# Nanobody variants against an HxlR family transcriptional regulator

The target was a transcriptional regulator of the HxlR family from Cyanophyceae.

Target sequence: MVPNNEQIILGADCPMRQMLDLLGDKWTPPVLYLLSSGTKRYTDFQRQIPGISKKMLTQTLRRLESAGVVNRTVYPIVPPKVEYNLTPFGEKLIEPIAGLAEWAWQHQEELKLVSERQQMSLSSQKLKL

Starting nanobody sequence: EVQLVESGGGLVQPGGSLTLSCAASGFQIRYLYAAWYRQAPGKKRELVAGIGFSGTTNYMDSVKGRFTISRDNAKNSVYLQMNSLRAEDTAVYYCATRNLFPPREEGVWGQGTLVTVSS

The predicted pose of the binder on its target:
């Protein structure tokens, strides 16, 4: 009897691939990490995530809402108040994201070397052309 | 309202011990980096000890073996156990938290608690 585990490990339904697809946008980890400390308004993300445009932030929040990771609550006052918070599923994502962030911080010198090696390789390729 | 409140400072003789506490309210510290800083009069604020969400700690060299940082996520609190205190440990101690994304996130800071080590 062949166990289904071999197909799961090699198949397109790999949970690690699904996780990477969910988190693959570079703005997703910082958005989720900010939400880990509580409810936020749109301007909180703009102020605390350097370099994010309104377009990128809006797209990221919409994608996370549609994926069931983030709740968007609109309070019907004038002007409307909009708040964001994590769903129960979104809360489960924080631990792996926080772990990756902490690991990256602990290994930041080695990560700088990775970037330097990659940049040198690209420069050498351009010089050969 | 988002705040950190330090407590446990005071006057202690050299060689004595104190435990500093830092309680967070209005937000959760569970997945944040938390740290104790200190500032003596006329000096720059310096990192004393930090603790990541996983429990990994870091200490400045002069306090290693004497100070222990810990966290209790259920109580939403961070602690600094200070043993074998010396005169040079006299400072205002500040609790701070921050997200490890992005580098510009301004963390949350407490108001500070004074520790005086004197005969």
């Amino acid at each position: 009897m062949v166990p289904n585990n071999e197909q799961i490990i090699l198949g397109a339904d790999c949970p690690m691939r699904q996780m990477l697809d969910l988190l693959g946008d570079k703005w997703t980890p910082p958005v989720l990490y900010l939400l880990s400390s509580g409810t936020k308004r749109y301007t909180d993300f703009q102020r605390q995530i350097p370099g994010i445009s309104k377009k990128m932030l809006t797209q990221t929040l919409r994608r996370l809402e549609s994926a069931g990771v983030v709740n968007r609550t609109v309070y019907p006052i004038v002007p409307p108040k909009v708040e964001y918070n994590l769903t129960p599923f979104g809360e489960k994502l924080i631990e792996p994201i926080a772990g990756l962030a902490e690991w990256a911080w602990q290994h930041q010198e080695e990560l700088k070397l990775v970037s330097e090696r990659q940049q040198m390789s690209l420069s050498s390729q351009k010089l050969k052309l | 309202e988002v705040q950190l409140v330090e407590s446990g400072g005071g006057l202690v003789q050299p060689g004595g011990s104190l435990t500093l506490s830092c309680a967070a309210s209005g937000f959760q510290i569970r997945y944040l980096y938390a740290a104790w800083y200190r500032q003596a009069p006329g000096k720059k604020r310096e990192l004393v000890a930090g603790i990541g969400f996983s429990g990994t700690t870091n200490y400045m060299d002069s306090v290693k073996g004497r100070f222990t940082i810990s966290r209790d996520n259920a109580k939403n609190s961070v602690y600094l156990q200070m043993n074998s205190l010396r005169a040079e440990d006299t400072a205002v101690y500040y609790c701070a938290t921050r997200n490890l994304f992005p580098p510009r996130e301004e963390g949350v800071w407490g108001q500070g608690t004074l520790v005086t080590v004197s005969s």

All structures and binding effects described here were predicted by computation, and none was measured in a laboratory.

## CDR1, CDR2 and the helix around target Ala98

The first variant put Phe53Tyr into the starting design, which served as the template (each chain is numbered sequentially). Binder Phe53, in CDR2, lay against target Glu95, Ala98, Gly99 and Glu102, and its backbone hydrogen-bonded to that last glutamate. Our model suggested that Phe53Tyr hindered recognition of the target. No reliable complex was predicted, so the cause is uncertain, but the added hydroxyl may have suited this shallow helical surface poorly.

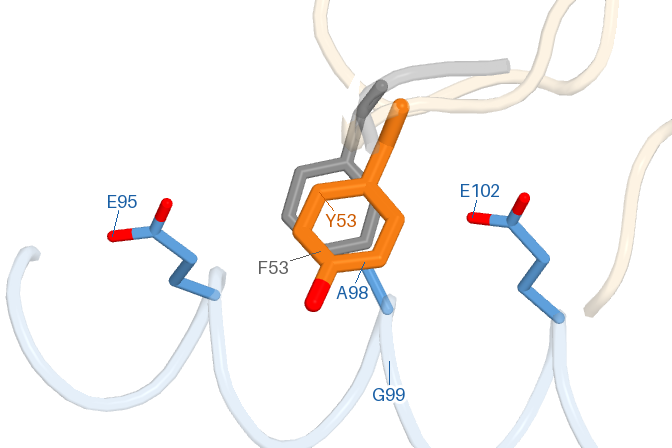
Phe53Tyr beside target Glu95, Ala98, Gly99 and Glu102, with the old side chain in gray, the new one in orange and target residues in blue. Dashes in these pictures mark polar contacts in a single prediction; a bond that most other predictions lack is treated as absent in the text.

Tyr31Ile/Phe53Asn/Leu100Asp changed one residue in each CDR. Besides Phe53, it replaced binder Tyr31, which rested on target Ile94, Glu95 and Ala98, and binder Leu100, which met target Ala101, Glu102 and Trp105. This variant was predicted to leave the binder less able to bind, and it could not be placed with confidence. Losing two rings and bringing an aspartate near target Glu102 were both plausible costs, though their shares could not be separated.

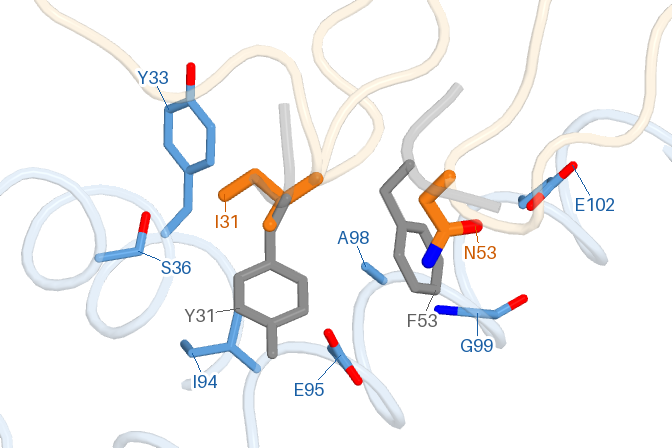
Tyr31Ile and Phe53Asn with target Tyr33, Ile94, Glu95, Ala98 and Glu102.

Phe27Leu/Tyr31Glu/Phe53Ser replaced the same two rings along with binder Phe27, which leaned on target Ser37. In the model, these edits seemed unfavorable to binding. The binding geometry was left unresolved. Removing three aromatic side chains probably reduced the surface available for burial, and the new glutamate may have been repelled by target Glu95.

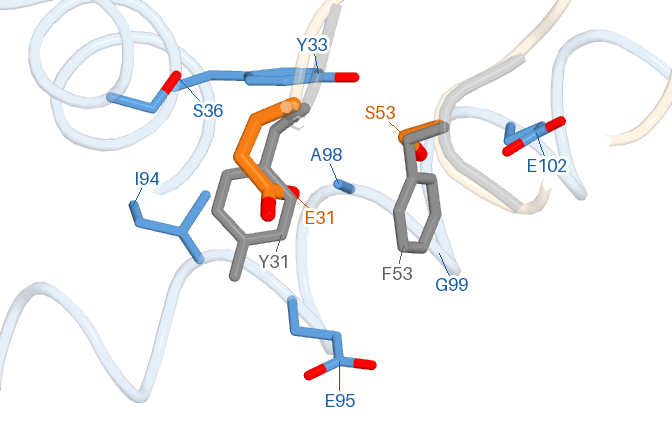
Tyr31Glu and Phe53Ser, overlaid on the template's pose, near target Tyr33, Ile94, Glu95, Ala98 and Glu102.

Phe53Asn was then tried alone, putting a small amide in place of the ring that covered target Ala98 and Gly99. Our model suggested that it impaired recognition, and the starting design remained the template. There was no dependable structure to inspect. Alanine and glycine leave a helix face open to a broad side chain, and asparagine was probably too small and polar to cover it.

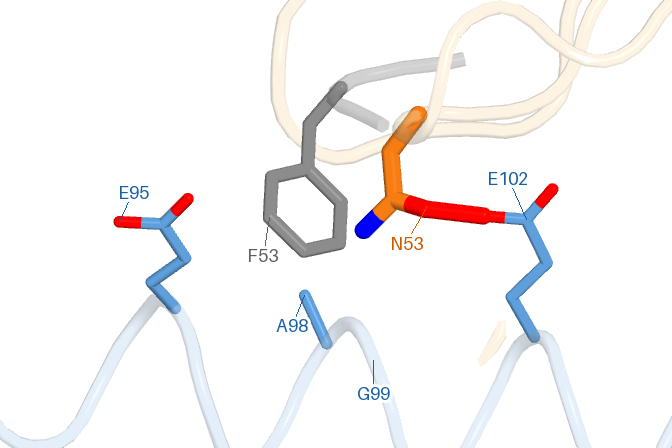
Phe53Asn next to target Glu95, Ala98, Gly99 and Glu102.

## CDR3 and the region around target Gln48

Pro103Ser altered a CDR3 residue that had no consistent contact with the target. The variant was predicted to leave the binder far better able to bind, and it became the template.

Binder Ser103 formed a hydrogen bond to the backbone of target Gln48. Binder Leu32 and Leu100 also settled against target Tyr33, with Leu100 adding a hydrogen bond from its backbone, while the binder's own Tyr33 lost contact with target Trp105. Proline restricts the backbone and cannot donate a hydrogen bond, so serine may have both supplied a bond and let the loop seat differently.

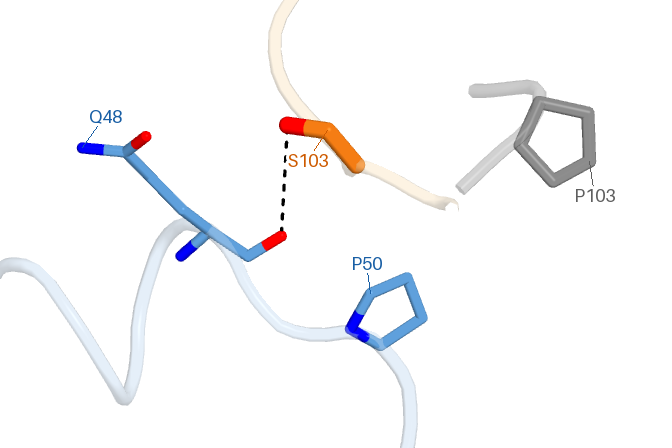
Pro103Ser near target Gln48 and Pro50, with the earlier binder overlaid on the new pose.

Ser103Arg exchanged that serine, the partner of target Gln48, for a long, charged side chain. When placed in the template, it seemed highly unfavorable to predicted binding. No trustworthy pose emerged. A short side chain can bond to the target's backbone at close range, whereas arginine probably needed more room than the site offered.

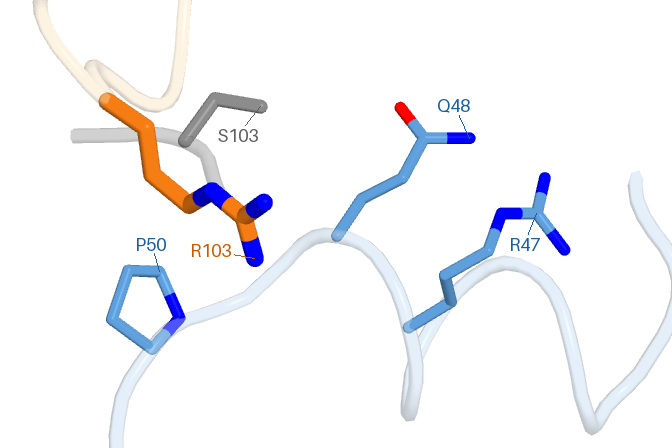
Ser103Arg, overlaid on the template's pose, beside target Arg47, Gln48 and Pro50.

Leu32Pro/Gly52Leu/Arg104Ser spanned all three CDRs. Binder Leu32 had rested on target Tyr33, and Gly52 had only grazed target Glu102. Binder Arg104 had lain against target Pro50 and hydrogen-bonded to the backbones of target Gln46 and Gln48. Our model suggested that the combination hindered recognition, so it was not kept.

Leu52 reached target Glu102 and Gln106, but Pro32 scarcely met target Tyr33, and Ser104 replaced the arginine's contacts with a bond to the backbone of target Arg47. Binder Gln28 also let go of target Ser37. The losses in CDR1 and CDR3 may have outweighed any gain in CDR2.

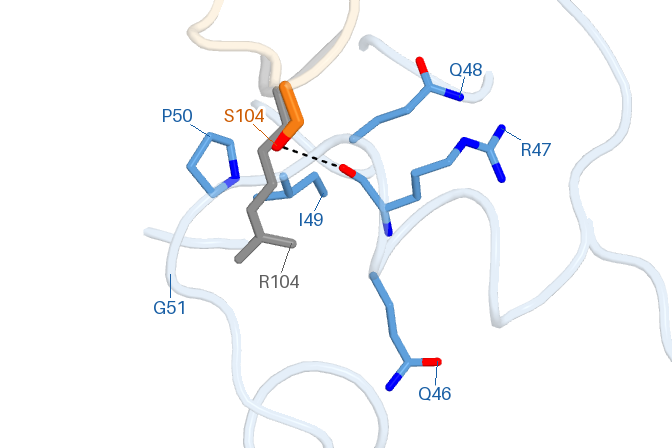
Arg104Ser along the target segment from Gln46 to Gly51.

Glu105Gln removed the charge from a binder residue that lay against target Arg47 and Gln48 and formed a salt bridge with the arginine. This variant was expected to be less able to bind, and glutamate was retained. Gln105 made only glancing contact with either target residue. Because the two side chains are nearly the same size, charge was probably what held this one in place.

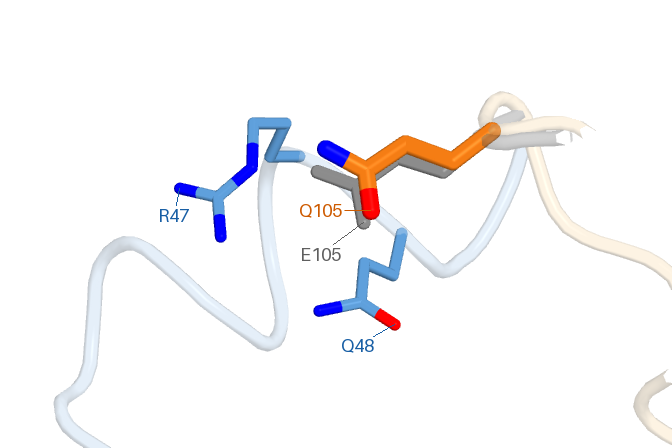
Glu105Gln with target Arg47 and Gln48.

## CDR1 and CDR2 across target Tyr33, Ser37 and Glu102

Tyr31Asn replaced the binder ring that lay over target Ile94, Glu95 and Ala98, at a position whose backbone bonded to target Tyr33. The edit seemed strongly unfavorable to modelled binding, and no convincing complex was found. Asparagine could in principle make the same backbone bond, which pointed to lost side-chain packing as the likely cost.

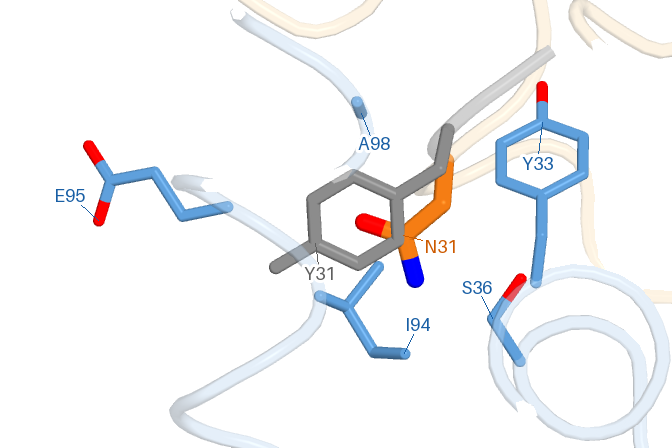
Tyr31Asn among target Tyr33, Ser36, Ile94, Glu95 and Ala98.

Thr56Ser took a methyl group from a CDR2 residue that only brushed target Glu102 and Gln106. Our model suggested that it had no appreciable effect on recognition, and the template kept threonine. Serine touched the same residues just as lightly, so the methyl group apparently contributed little.

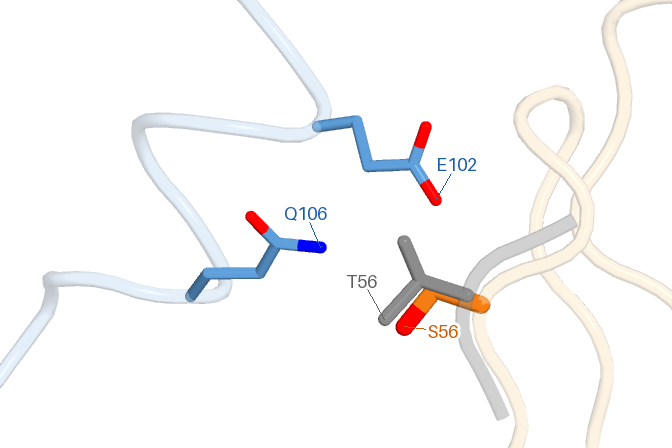
Thr56Ser near target Glu102 and Gln106.

Phe27Leu was next tried alone, at a binder position that in this template had only faint contact with target Ser37. The variant was predicted to leave the binder less able to bind.

Leu27 made no lasting target contact, and neighboring Gln28 lost its packing and backbone bond with target Ser37. Binder Tyr31 traded target Glu95 for Ser36, while binder Arg104 gained a bond to the backbone of target Arg47. The phenylalanine may have mattered mainly by supporting the shape of CDR1.

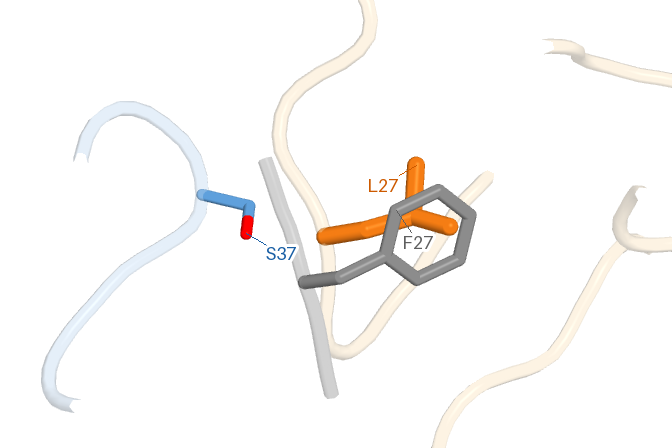
Phe27Leu beside target Ser37.

Tyr31Ile, also on its own, put a branched aliphatic side chain where the binder's ring had covered target Ile94, Glu95 and Ala98. In the computation it appeared very unfavorable to binding. The binder had no well-defined placement. Together with the asparagine result, this suggested that the position needed tyrosine's reach or flat face, and that hydrophobicity alone was not enough.

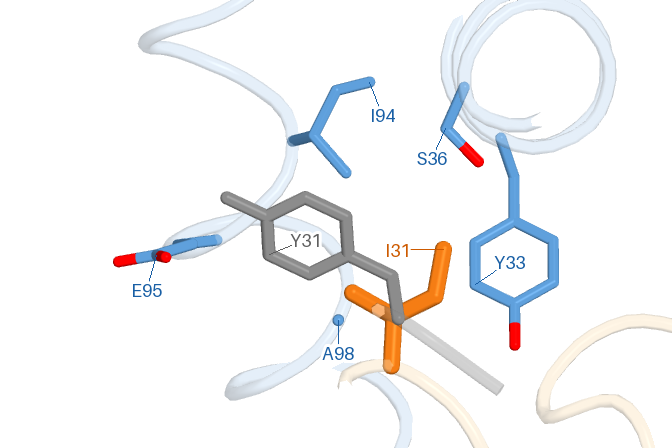
Tyr31Ile among target Tyr33, Ser36, Ile94, Glu95 and Ala98.

Ser54Trp enlarged a CDR2 residue that hydrogen-bonded to target Glu102 through both its backbone and its side chain. Our model suggested that the edit severely hindered recognition. New contacts could not be assigned reliably. Tryptophan removed a hydroxyl well suited to a carboxylate, and its bulk may have pushed the loop away from the helix.

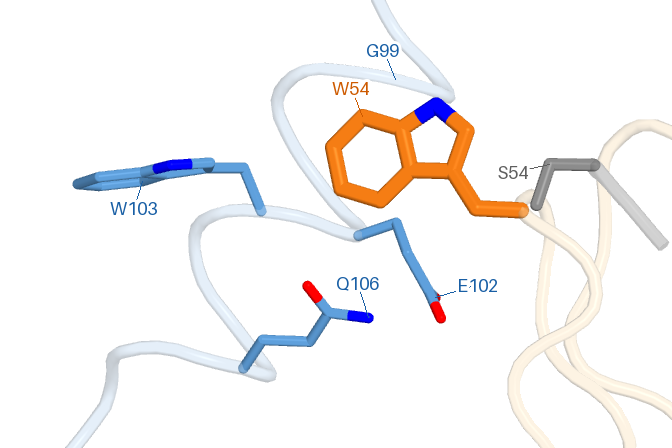
Ser54Trp with target Gly99, Glu102, Trp103 and Gln106.

## The loop at target Pro50

Pro102Ser changed the binder proline that sat against target Pro50. This variant was predicted to be less able to bind, so the template still carried only Pro103Ser.

Ser102 found no stable partner. Binder Leu100 lost its backbone bond to target Tyr33, and binder Arg104 lost its bonds to target Gln46 and Gln48. This proline probably provided both a nonpolar contact and a useful bend in CDR3. The same substitution thus had opposite predicted effects at adjacent positions.

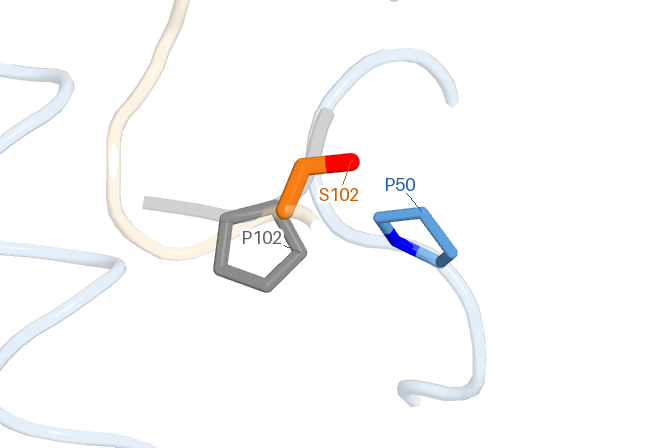
Pro102Ser next to target Pro50.

## From target Trp105 across to Tyr33

Gly52Phe added a ring where the binder's glycine had hardly reached target Glu102. When placed in the template, it seemed favorable to predicted binding, and it was carried forward. Phe52 lay against target Glu102 and Trp105, probably filling space that glycine had left empty. Leucine had also gained contacts here, although its own effect had been obscured by two accompanying edits.

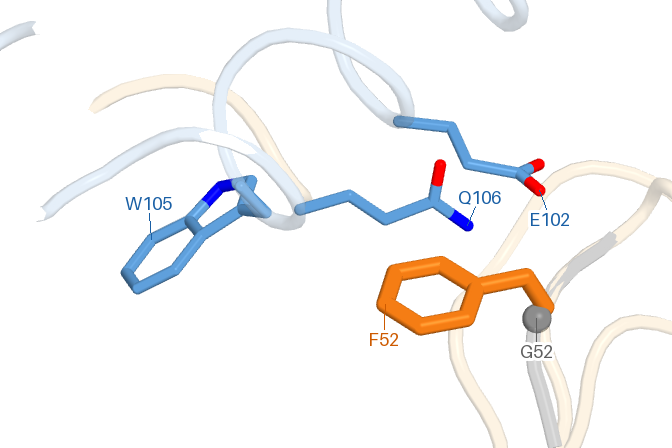
Gly52Phe with target Glu102, Trp105 and Gln106.

Gln28Arg/Phe53Trp/Asn99Gly was built on that new template. Binder Gln28 had rested on target Ser37 and shared a backbone bond with it, Phe53 had covered target Glu95, Ala98 and Gly99, and Asn99 had met target Tyr33. Our model suggested that the edits together enhanced recognition, and all three entered the template.

Arg28 kept the glutamine's contacts and added a bond to the backbone of target Ser36 and a salt bridge with target Glu91. Trp53 preserved the ring's packing while hydrogen-bonding to target Glu102 and the backbone of Ala98, perhaps because its donor was better placed than tyrosine's had been. Binder Gly99 kept little contact with target Tyr33. The new polar bonds offered a plausible explanation, but no edit could be credited individually.

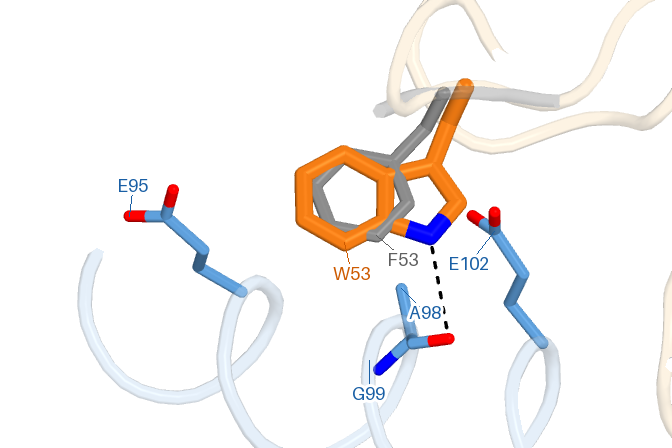
Phe53Trp against target Glu95, Ala98, Gly99 and Glu102.

Leu32Pro was then made alone, replacing the binder leucine that leaned on target Tyr33. The variant was predicted to leave the binder far less able to bind, and it was set aside. Pro32 only skimmed the tyrosine. Binder Arg28 lost its packing against target Ser37, as did Leu100 against target Glu102, although binder Tyr31 gained contact with target Ser36. Proline probably both removed a hydrophobic contact and distorted CDR1.

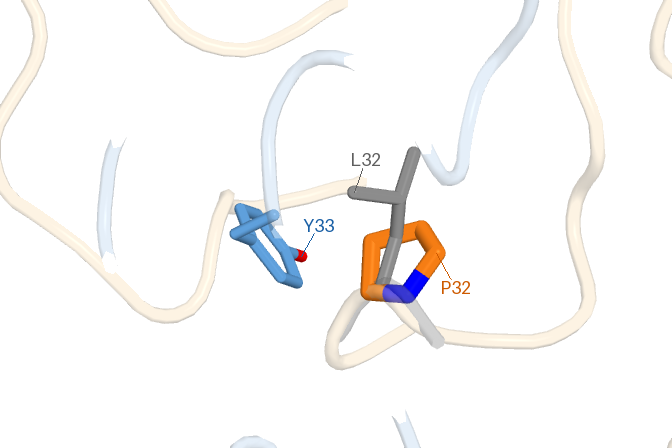
Leu32Pro beside target Tyr33.

## The whole interface

The best design carried Gln28Arg/Gly52Phe/Phe53Trp/Asn99Gly/Pro103Ser. It ranked far above the start in predicted binding, and its interface was modelled with confidence.

Final sequence: EVQLVESGGGLVQPGGSLTLSCAASGFRIRYLYAAWYRQAPGKKRELVAGIFWSGTTNYMDSVKGRFTISRDNAKNSVYLQMNSLRAEDTAVYYCATRGLFPSREEGVWGQGTLVTVSS

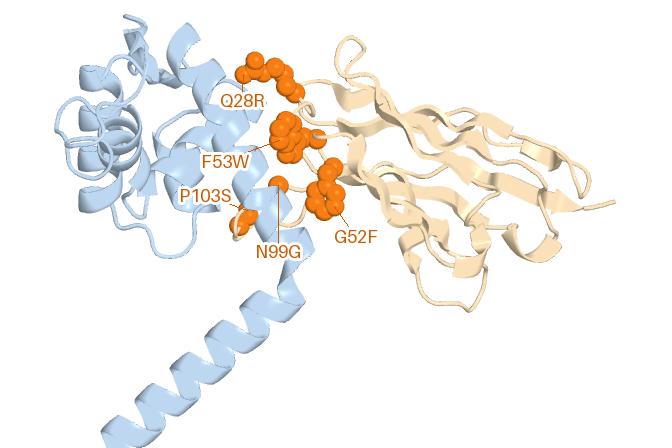
The whole final complex, with the target in pale blue, the binder in pale orange and side chains that differ from the start as orange spheres.

Along the target helix from Ile94 to Trp105, the predictions favored aromatic binder residues: tyrosine at 31, phenylalanine at 52, and phenylalanine or tryptophan at 53, with a small serine at 54 bonding to target Glu102. Around target Tyr33, the preferred design placed hydrophobic Leu32, Leu100 and Phe101, although Leu100 was never edited alone and Phe101 was never varied. Binder Arg28 paired with target Glu91, but like Trp53 it was supported only as part of a combined variant.

Near target Arg47 to Pro50, the predictions favored proline at binder position 102, serine at 103 and a negative charge at 105, with Arg104 adding packing and a backbone bond. They disfavored bulky replacements for Ser54 or Ser103, proline at 32 or 103, nonaromatic residues at 27, 31 or 53, and tyrosine at 53. Position 56 accepted serine or threonine about equally.